Engineer: The target is a DUF1413 domain-containing protein from a Hyphomicrobiales bacterium.

Target sequence: MDQNETEKLRKAIAQRPEGQFHLSDLYGEEWDQICIGDKVKLGNAFQKAVASNEFENVEDTGEKHDGGRVYVKGGQD

Starting nanobody, numbered sequentially like the target: QVQLVESGGGLVQPGGSLRLSCVDSRSIVSGAINNWYRQAPGKERELVAALYIRGVTVYADSVKGRFTISRDNAKNTVYLQMRDLKPEDTAVYYCNLDLVNSDEPNPWGQGTQVTVSS

The predicted pose of the binder on its target:
């Protein structure tokens, strides 16, 4: 995942309230325009980036439901 | 069997503070999502605070800025520090562990009563 994509995702995360989310929530309606193969690549890349602490206050919960891996954004403080 | 024991509840005046503790007999606090729920009379149980495995915290809007969840892995204990308590915080408080991808049931405590009244 390149730096441009990383910054786009950081901005999308910043606009979200705290709580659980899926990667698809960060793309909104554009998610449905992405082919399955690219969705898998994005999912894997995002998971690795979260594990590498590239996204502040975001954690991989380790759970999967509603069609995808669940992440959590924490609140301010 | 896994057993969670809450303590630290009681009667307190508005504006007061309490610190709830939840002790895990099997030392699994650090490997689980640690939650505090509460249930007021006539209301549904609601999530108050969650501490995720790598340290991300989430709070109910009604307690943000007043409550702090934390853990001490050496003591197998999760805390809920409650400050600036209000009558609407009156409830039974329960701790819960989400054991993420485990075959074991998620354990719950028995609850500790918090009453905020002048």
């Amino acid at each position: 995942m390149d730096q441009n994509e990383t910054e786009k995702l950081r901005k999308a995360i910043a606009q979200r309230p705290e709580g659980q989310f899926h990667l698809s929530d960060l793309y909104g309606e554009e998610w449905d325009q992405i082919c399955i193969g690219d969705k898998v690549k994005l999912g894997n890349a995002f998971q690795k980036a979260v594990a590498s602490n590239e996204f502040e206050n975001v954690e991989d919960t380790g759970e999967k439901h509603d069609g995808g891996r669940v992440y959590v954004k924490g609140g301010q403080d | 069997q896994v057993q969670l024991v809450e303590s630290g509840g009681g009667l307190v005046q508005p504006g007061g503070s309490l610190r709830l503790s939840c002790v895990d007999s099997r030392s699994i606090v650090s490997g689980a999502i640690n939650n505090w729920y509460r249930q007021a009379p006539g209301k549904e149980r609601e999530l108050v605070a969650a501490l995720y495995i790598r340290g991300v915290t989430v709070y109910a809007d009604s307690v943000k800025g007043r409550f702090t969840i934390s853990r001490d892995n050496a003591k197998n204990t999760v805390y809920l520090q409650m400050r600036d308590l209000k009558p609407e915080d009156t409830a039974v408080y329960y701790c819960n562990l989400d054991l993420v991808n485990s075959d074991e049931p998620n354990p719950w405590g028995q609850g500790t009563q918090v009453t905020v009244s002048s």

Analyst: All structures and binding outcomes here are computed predictions rather than measurements.

Engineer: Consider D98N in the binder's CDR3. Does it raise, lower or preserve binding?

Analyst: It is predicted to raise it. D98 sits near the target's loop residue E63, putting like charges together, whereas neutral N98 hydrogen-bonds to E63. Trading repulsion for a bond probably explains the gain. Elsewhere, binder Y59 gains a backbone hydrogen bond to target E18, and binder D61 is no longer close to that like charge. This variant becomes the reference.

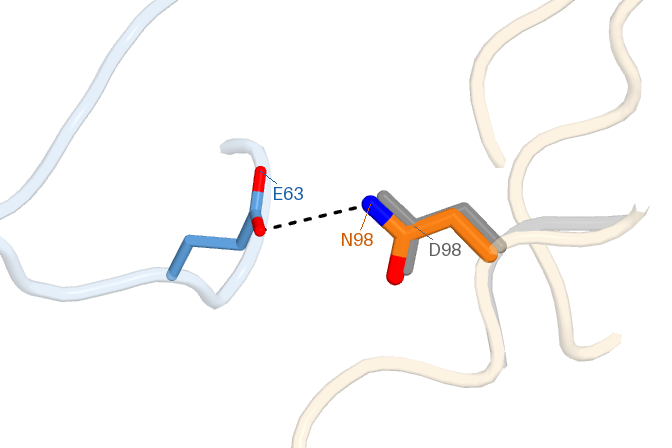
D98N beside target E63, with the old side chain in gray, the new one in orange and target residues in blue. Dashes in these pictures mark polar contacts in a single prediction; the discussion ignores those that don't recur across predictions.

Engineer: Should I prioritize I53K, in CDR2, when choosing which binders to make?

Analyst: No particular reason, as predicted binding is about unchanged. Isoleucine and lysine both hydrogen-bond through their backbone to E59, on a target strand. The added positive charge finds no salt bridge, and the reference keeps I53.

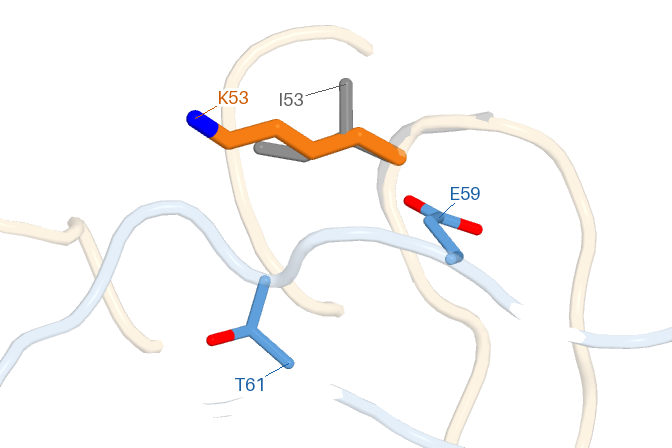
I53K with target E59 and T61.

Engineer: Say whether R54K, also in CDR2, hurts or helps binding.

Analyst: Neither, in the model. R54 lies against target E59, bonds to it through the backbone, and hydrogen-bonds to the backbone of V50 in a target helix. Lysine keeps the E59 contacts but drops the V50 bond, while binder V58 picks up contact with target G19. Another long, positive side chain seems sufficient. R54 stays.

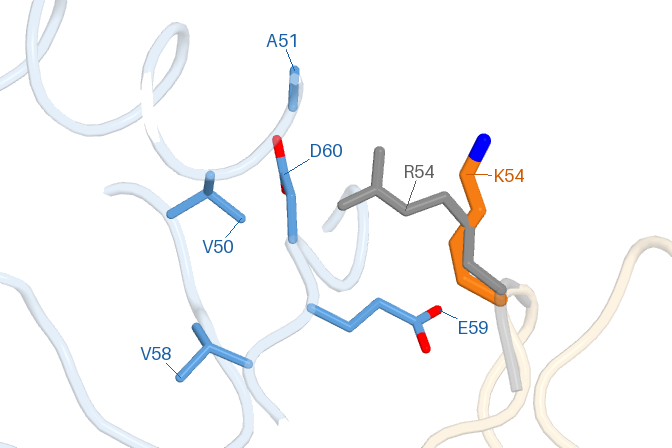
R54K with target V50, A51, V58, E59 and D60.

Engineer: What does V56Y in CDR2 do to binding?

Analyst: It sharply lowers predicted binding. V56 nestles against target N57, E59 and V72 and makes a backbone hydrogen bond to E59. With tyrosine, the model cannot place the binder reliably, so there are no new contacts to read. The ring is probably too large for the space valine fills.

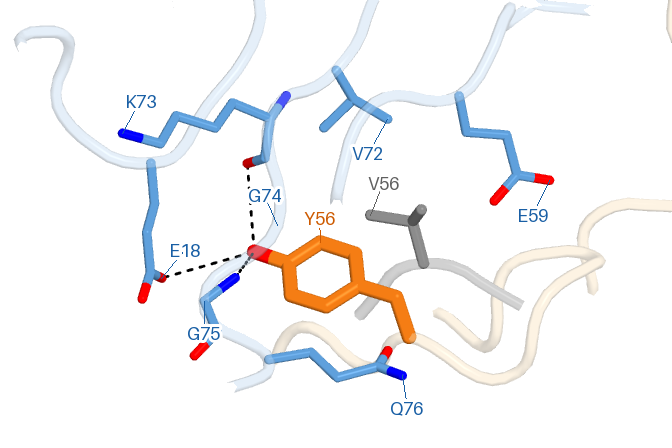
V56Y with target E18, E59, V72, K73, G74, G75 and Q76.

Engineer: Is Y52F, in the same loop, worth prioritizing?

Analyst: No, predicted binding falls steeply. Y52 hydrogen-bonds to Q20 on a target strand and rests against target T61 and V72. Phenylalanine yields no dependable bound arrangement. Since it keeps the ring and lacks only the hydroxyl, the bond to Q20 is likely important.

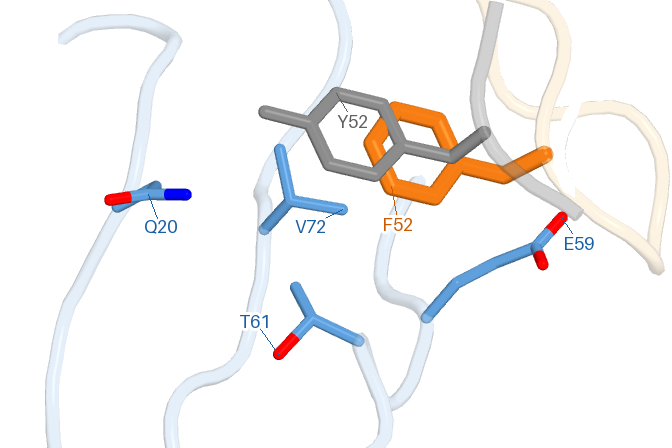
Y52F with target Q20, E59, T61 and V72.

Engineer: Does I53D hurt or help?

Analyst: It hurts badly in the prediction. Isoleucine's backbone bond to target E59 gives way to a complex too uncertain to interpret. Lysine is tolerated here, so the position need not be hydrophobic. More likely, aspartate's negative charge is unwelcome near E59.

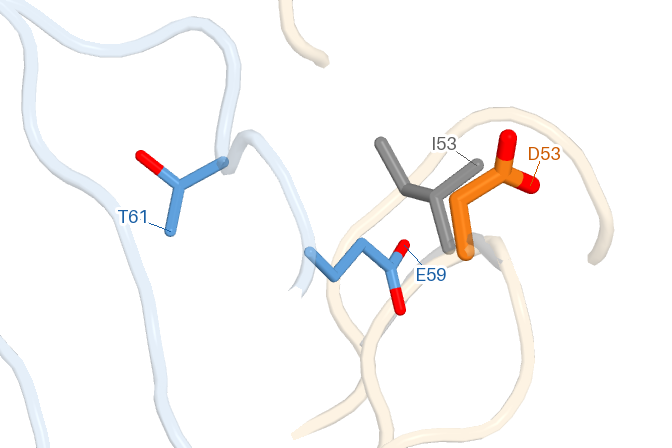
I53D with target E59 and T61.

Engineer: Consider R54W. Is binding raised, lowered or preserved?

Analyst: The model has it greatly lowered. Arginine touches target E59 and reaches the V50 backbone, but tryptophan leaves the binder without a convincing placement. Lysine manages without the V50 bond, so I suspect the rigid bulk or the missing positive charge.

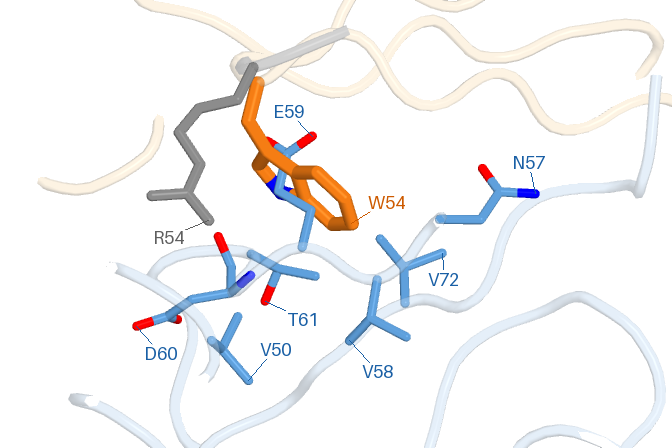
R54W laid onto the reference's pose, with target V50, N57, V58, E59, D60, T61 and V72.

Engineer: Should G55M, in CDR2, go on my shortlist?

Analyst: No, binding is expected to fall. G55 makes a backbone hydrogen bond to target E59, while methionine only grazes that residue. Binder Y59 also loses its backbone bond to target E18. Glycine may allow a backbone shape or close approach that a side chain prevents.

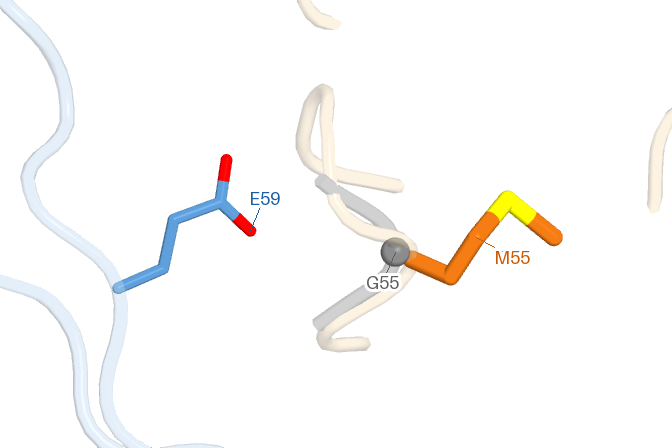
G55M with target E59.

Engineer: Say whether R54N hurts or helps.

Analyst: It hurts predicted binding severely. In place of arginine's contacts with target E59 and V50, there is no trustworthy docked structure. Asparagine is small, so excess bulk cannot explain every loss here. Arginine and lysine share length, flexibility and positive charge, which plausibly suit lying along the acidic E59.

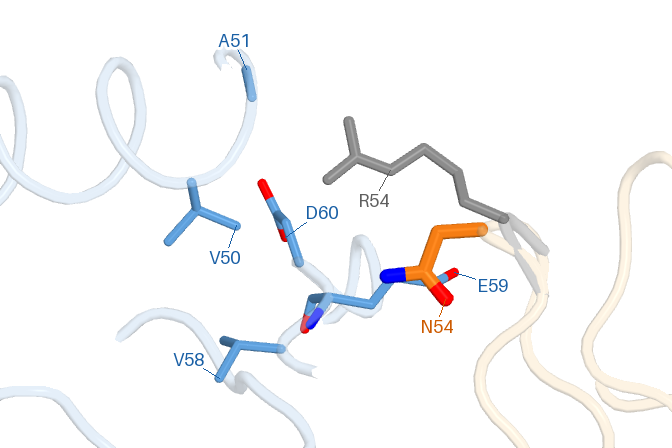
R54N laid onto the reference's pose, with target V50, A51, V58, E59 and D60.

Engineer: Take N101Q in CDR3. Which way does binding move?

Analyst: It is predicted to stay about level. Both amides hydrogen-bond to the backbone of G62 in a target loop, so the extra length seems to be accommodated without adding anything. The reference retains N101.

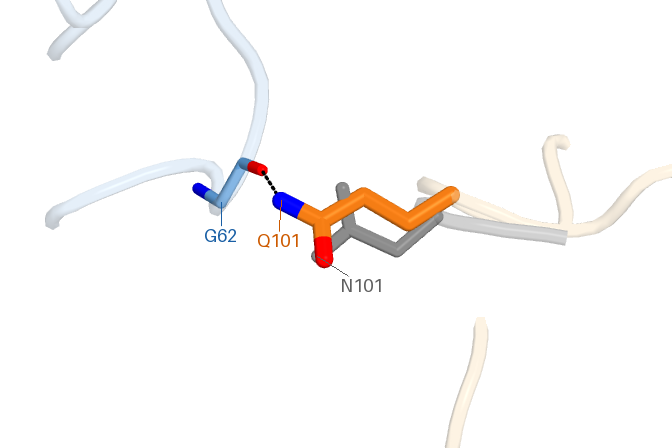
N101Q with target G62.

Engineer: Should I prioritize Y59R in CDR2?

Analyst: Yes, predicted binding rises. Tyrosine contributes a backbone hydrogen bond to target E18. Arginine keeps it, and adds a hydrogen bond to the backbone of target Q76 and a salt bridge with D77. Its reach and charge appear well matched to the acidic end of the target chain. The reference now carries D98N and Y59R.

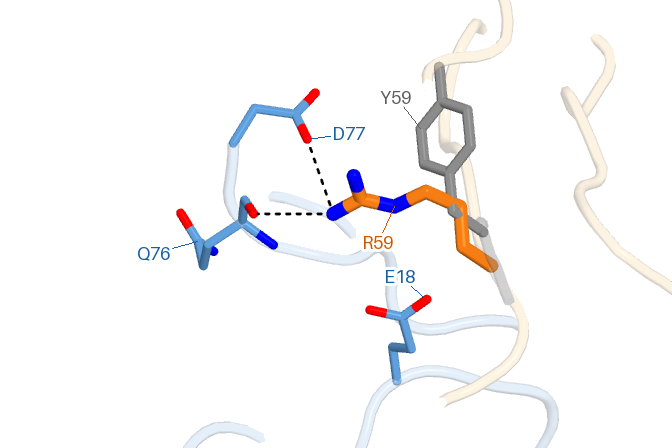
Y59R with target E18, Q76 and D77.

Engineer: Does T57F, also in CDR2, hurt or help?

Analyst: It helps, according to the model. T57 forms a backbone-to-backbone hydrogen bond with target G75. Phenylalanine preserves that bond and lays its ring against target G75 and Q76. Glycine leaves its backbone exposed to a flat ring, and this added packing probably accounts for the gain. T57F joins the reference.

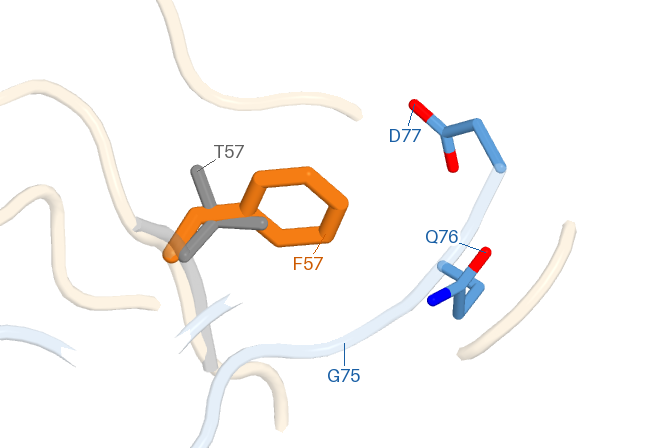
T57F with target G75, Q76 and D77.

Engineer: Consider R54P. Does binding rise, fall or hold?

Analyst: Predicted binding falls a long way. In the current reference, R54 hydrogen-bonds to target N53 and retains its packing and backbone bond with target E59. Proline gives no credible bound model. Like tryptophan and asparagine, it removes the long, positive side chain. It also restricts the backbone and lacks an amide hydrogen, which could disturb the pairing with E59.

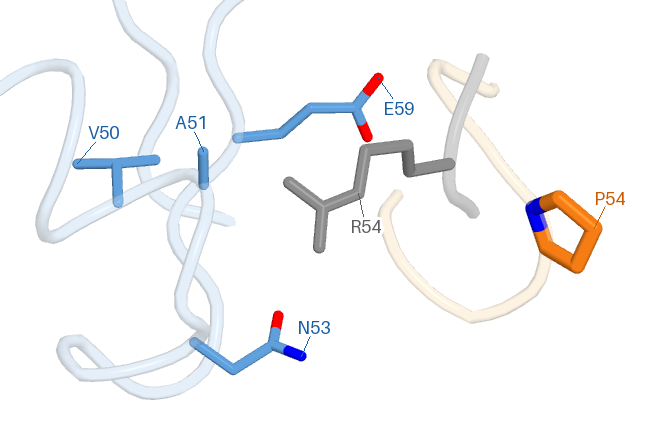
R54P laid onto the reference's pose, with target V50, A51, N53 and E59.

Engineer: Would you prioritize V58I in the binder's CDR2?

Analyst: Not particularly, since computed binding is much the same. Valine and isoleucine both sit against target E18. The salt bridge to E18 passes from the binder's framework residue K64 to its R59, which may be an even trade. The reference keeps V58.

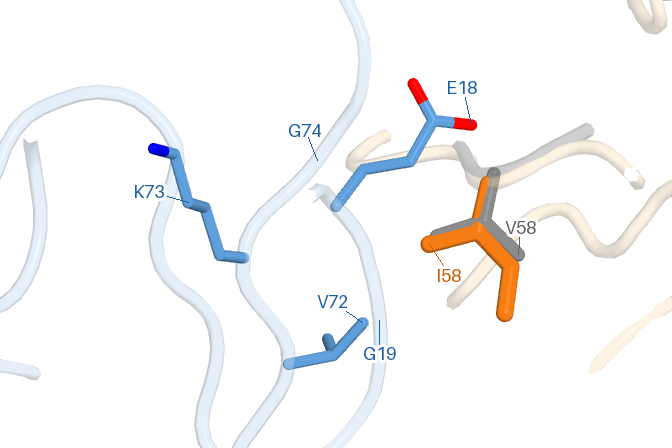
Binder mutation V58I with target E18, G19, V72, K73 and G74.

Engineer: Say whether G55Y hurts or helps.

Analyst: The prediction is that it hurts greatly. Glycine's backbone bond to target E59 disappears, and tyrosine makes only glancing contact there. Binder R59 also loses its hydrogen bond to the target's Q76 backbone. As with methionine, the disruption extends along CDR2, suggesting that a large side chain here shifts how the loop sits.

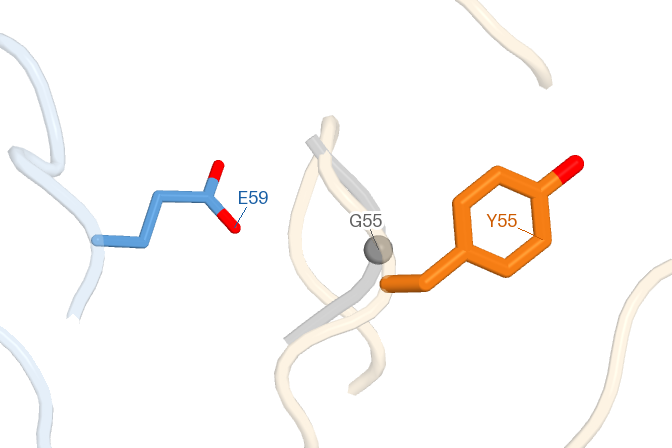
G55Y with target E59.

Engineer: And R59V: does it raise, lower or preserve binding?

Analyst: It lowers predicted binding. Valine keeps the backbone bond to target E18 but loses arginine's bond to Q76 and salt bridge with D77. Binder F57 shifts its packing from target Q76 to D77, and binder K64 stops packing against E18. Tyrosine and valine both hold the backbone bond yet trail arginine, which points to arginine's side-chain contacts as the advantage. R59 stays.

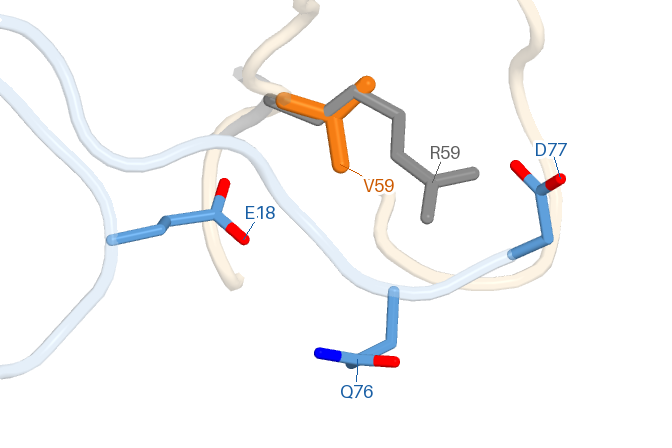
R59V with target E18, Q76 and D77.

Engineer: Which design comes out best overall?

Analyst: The one carrying T57F, Y59R and D98N. Its predicted binding is far better than the starting nanobody's, and its interface is modelled with confidence.

Its sequence is: QVQLVESGGGLVQPGGSLRLSCVDSRSIVSGAINNWYRQAPGKERELVAALYIRGVFVRADSVKGRFTISRDNAKNTVYLQMRDLKPEDTAVYYCNLNLVNSDEPNPWGQGTQVTVSS

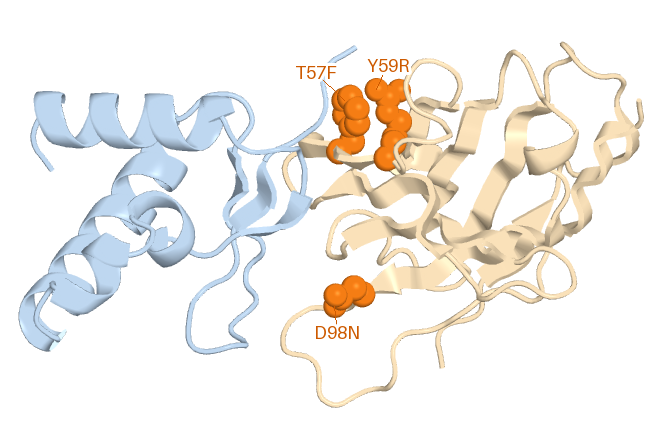
The whole final complex, with the target in pale blue, the binder in pale orange and side chains that differ from the start as orange spheres.

Engineer: So what does this target want from a binder?

Analyst: The predictions favor a CDR2 whose residues 53 to 56 hold backbone hydrogen bonds to target E59. In that region they favor tyrosine at binder position 52 to reach target Q20, isoleucine or lysine at 53, arginine or lysine at 54, glycine at 55 and compact valine at 56. They disfavor removing the hydroxyl at 52, placing aspartate at 53, putting tryptophan, asparagine or proline at 54, and adding bulk at 55 or 56.

The predicted gains lie around that core. Phenylalanine at binder position 57 covers target G75 and Q76, and arginine at 59 reaches Q76 and D77, while valine or isoleucine serves at 58 against target E18. In CDR3, where V100 rests on target G62 and E63, either asparagine or glutamine suits position 101. At 98, the predictions favor a neutral amide that can bond to target E63 over an acid that would repel it.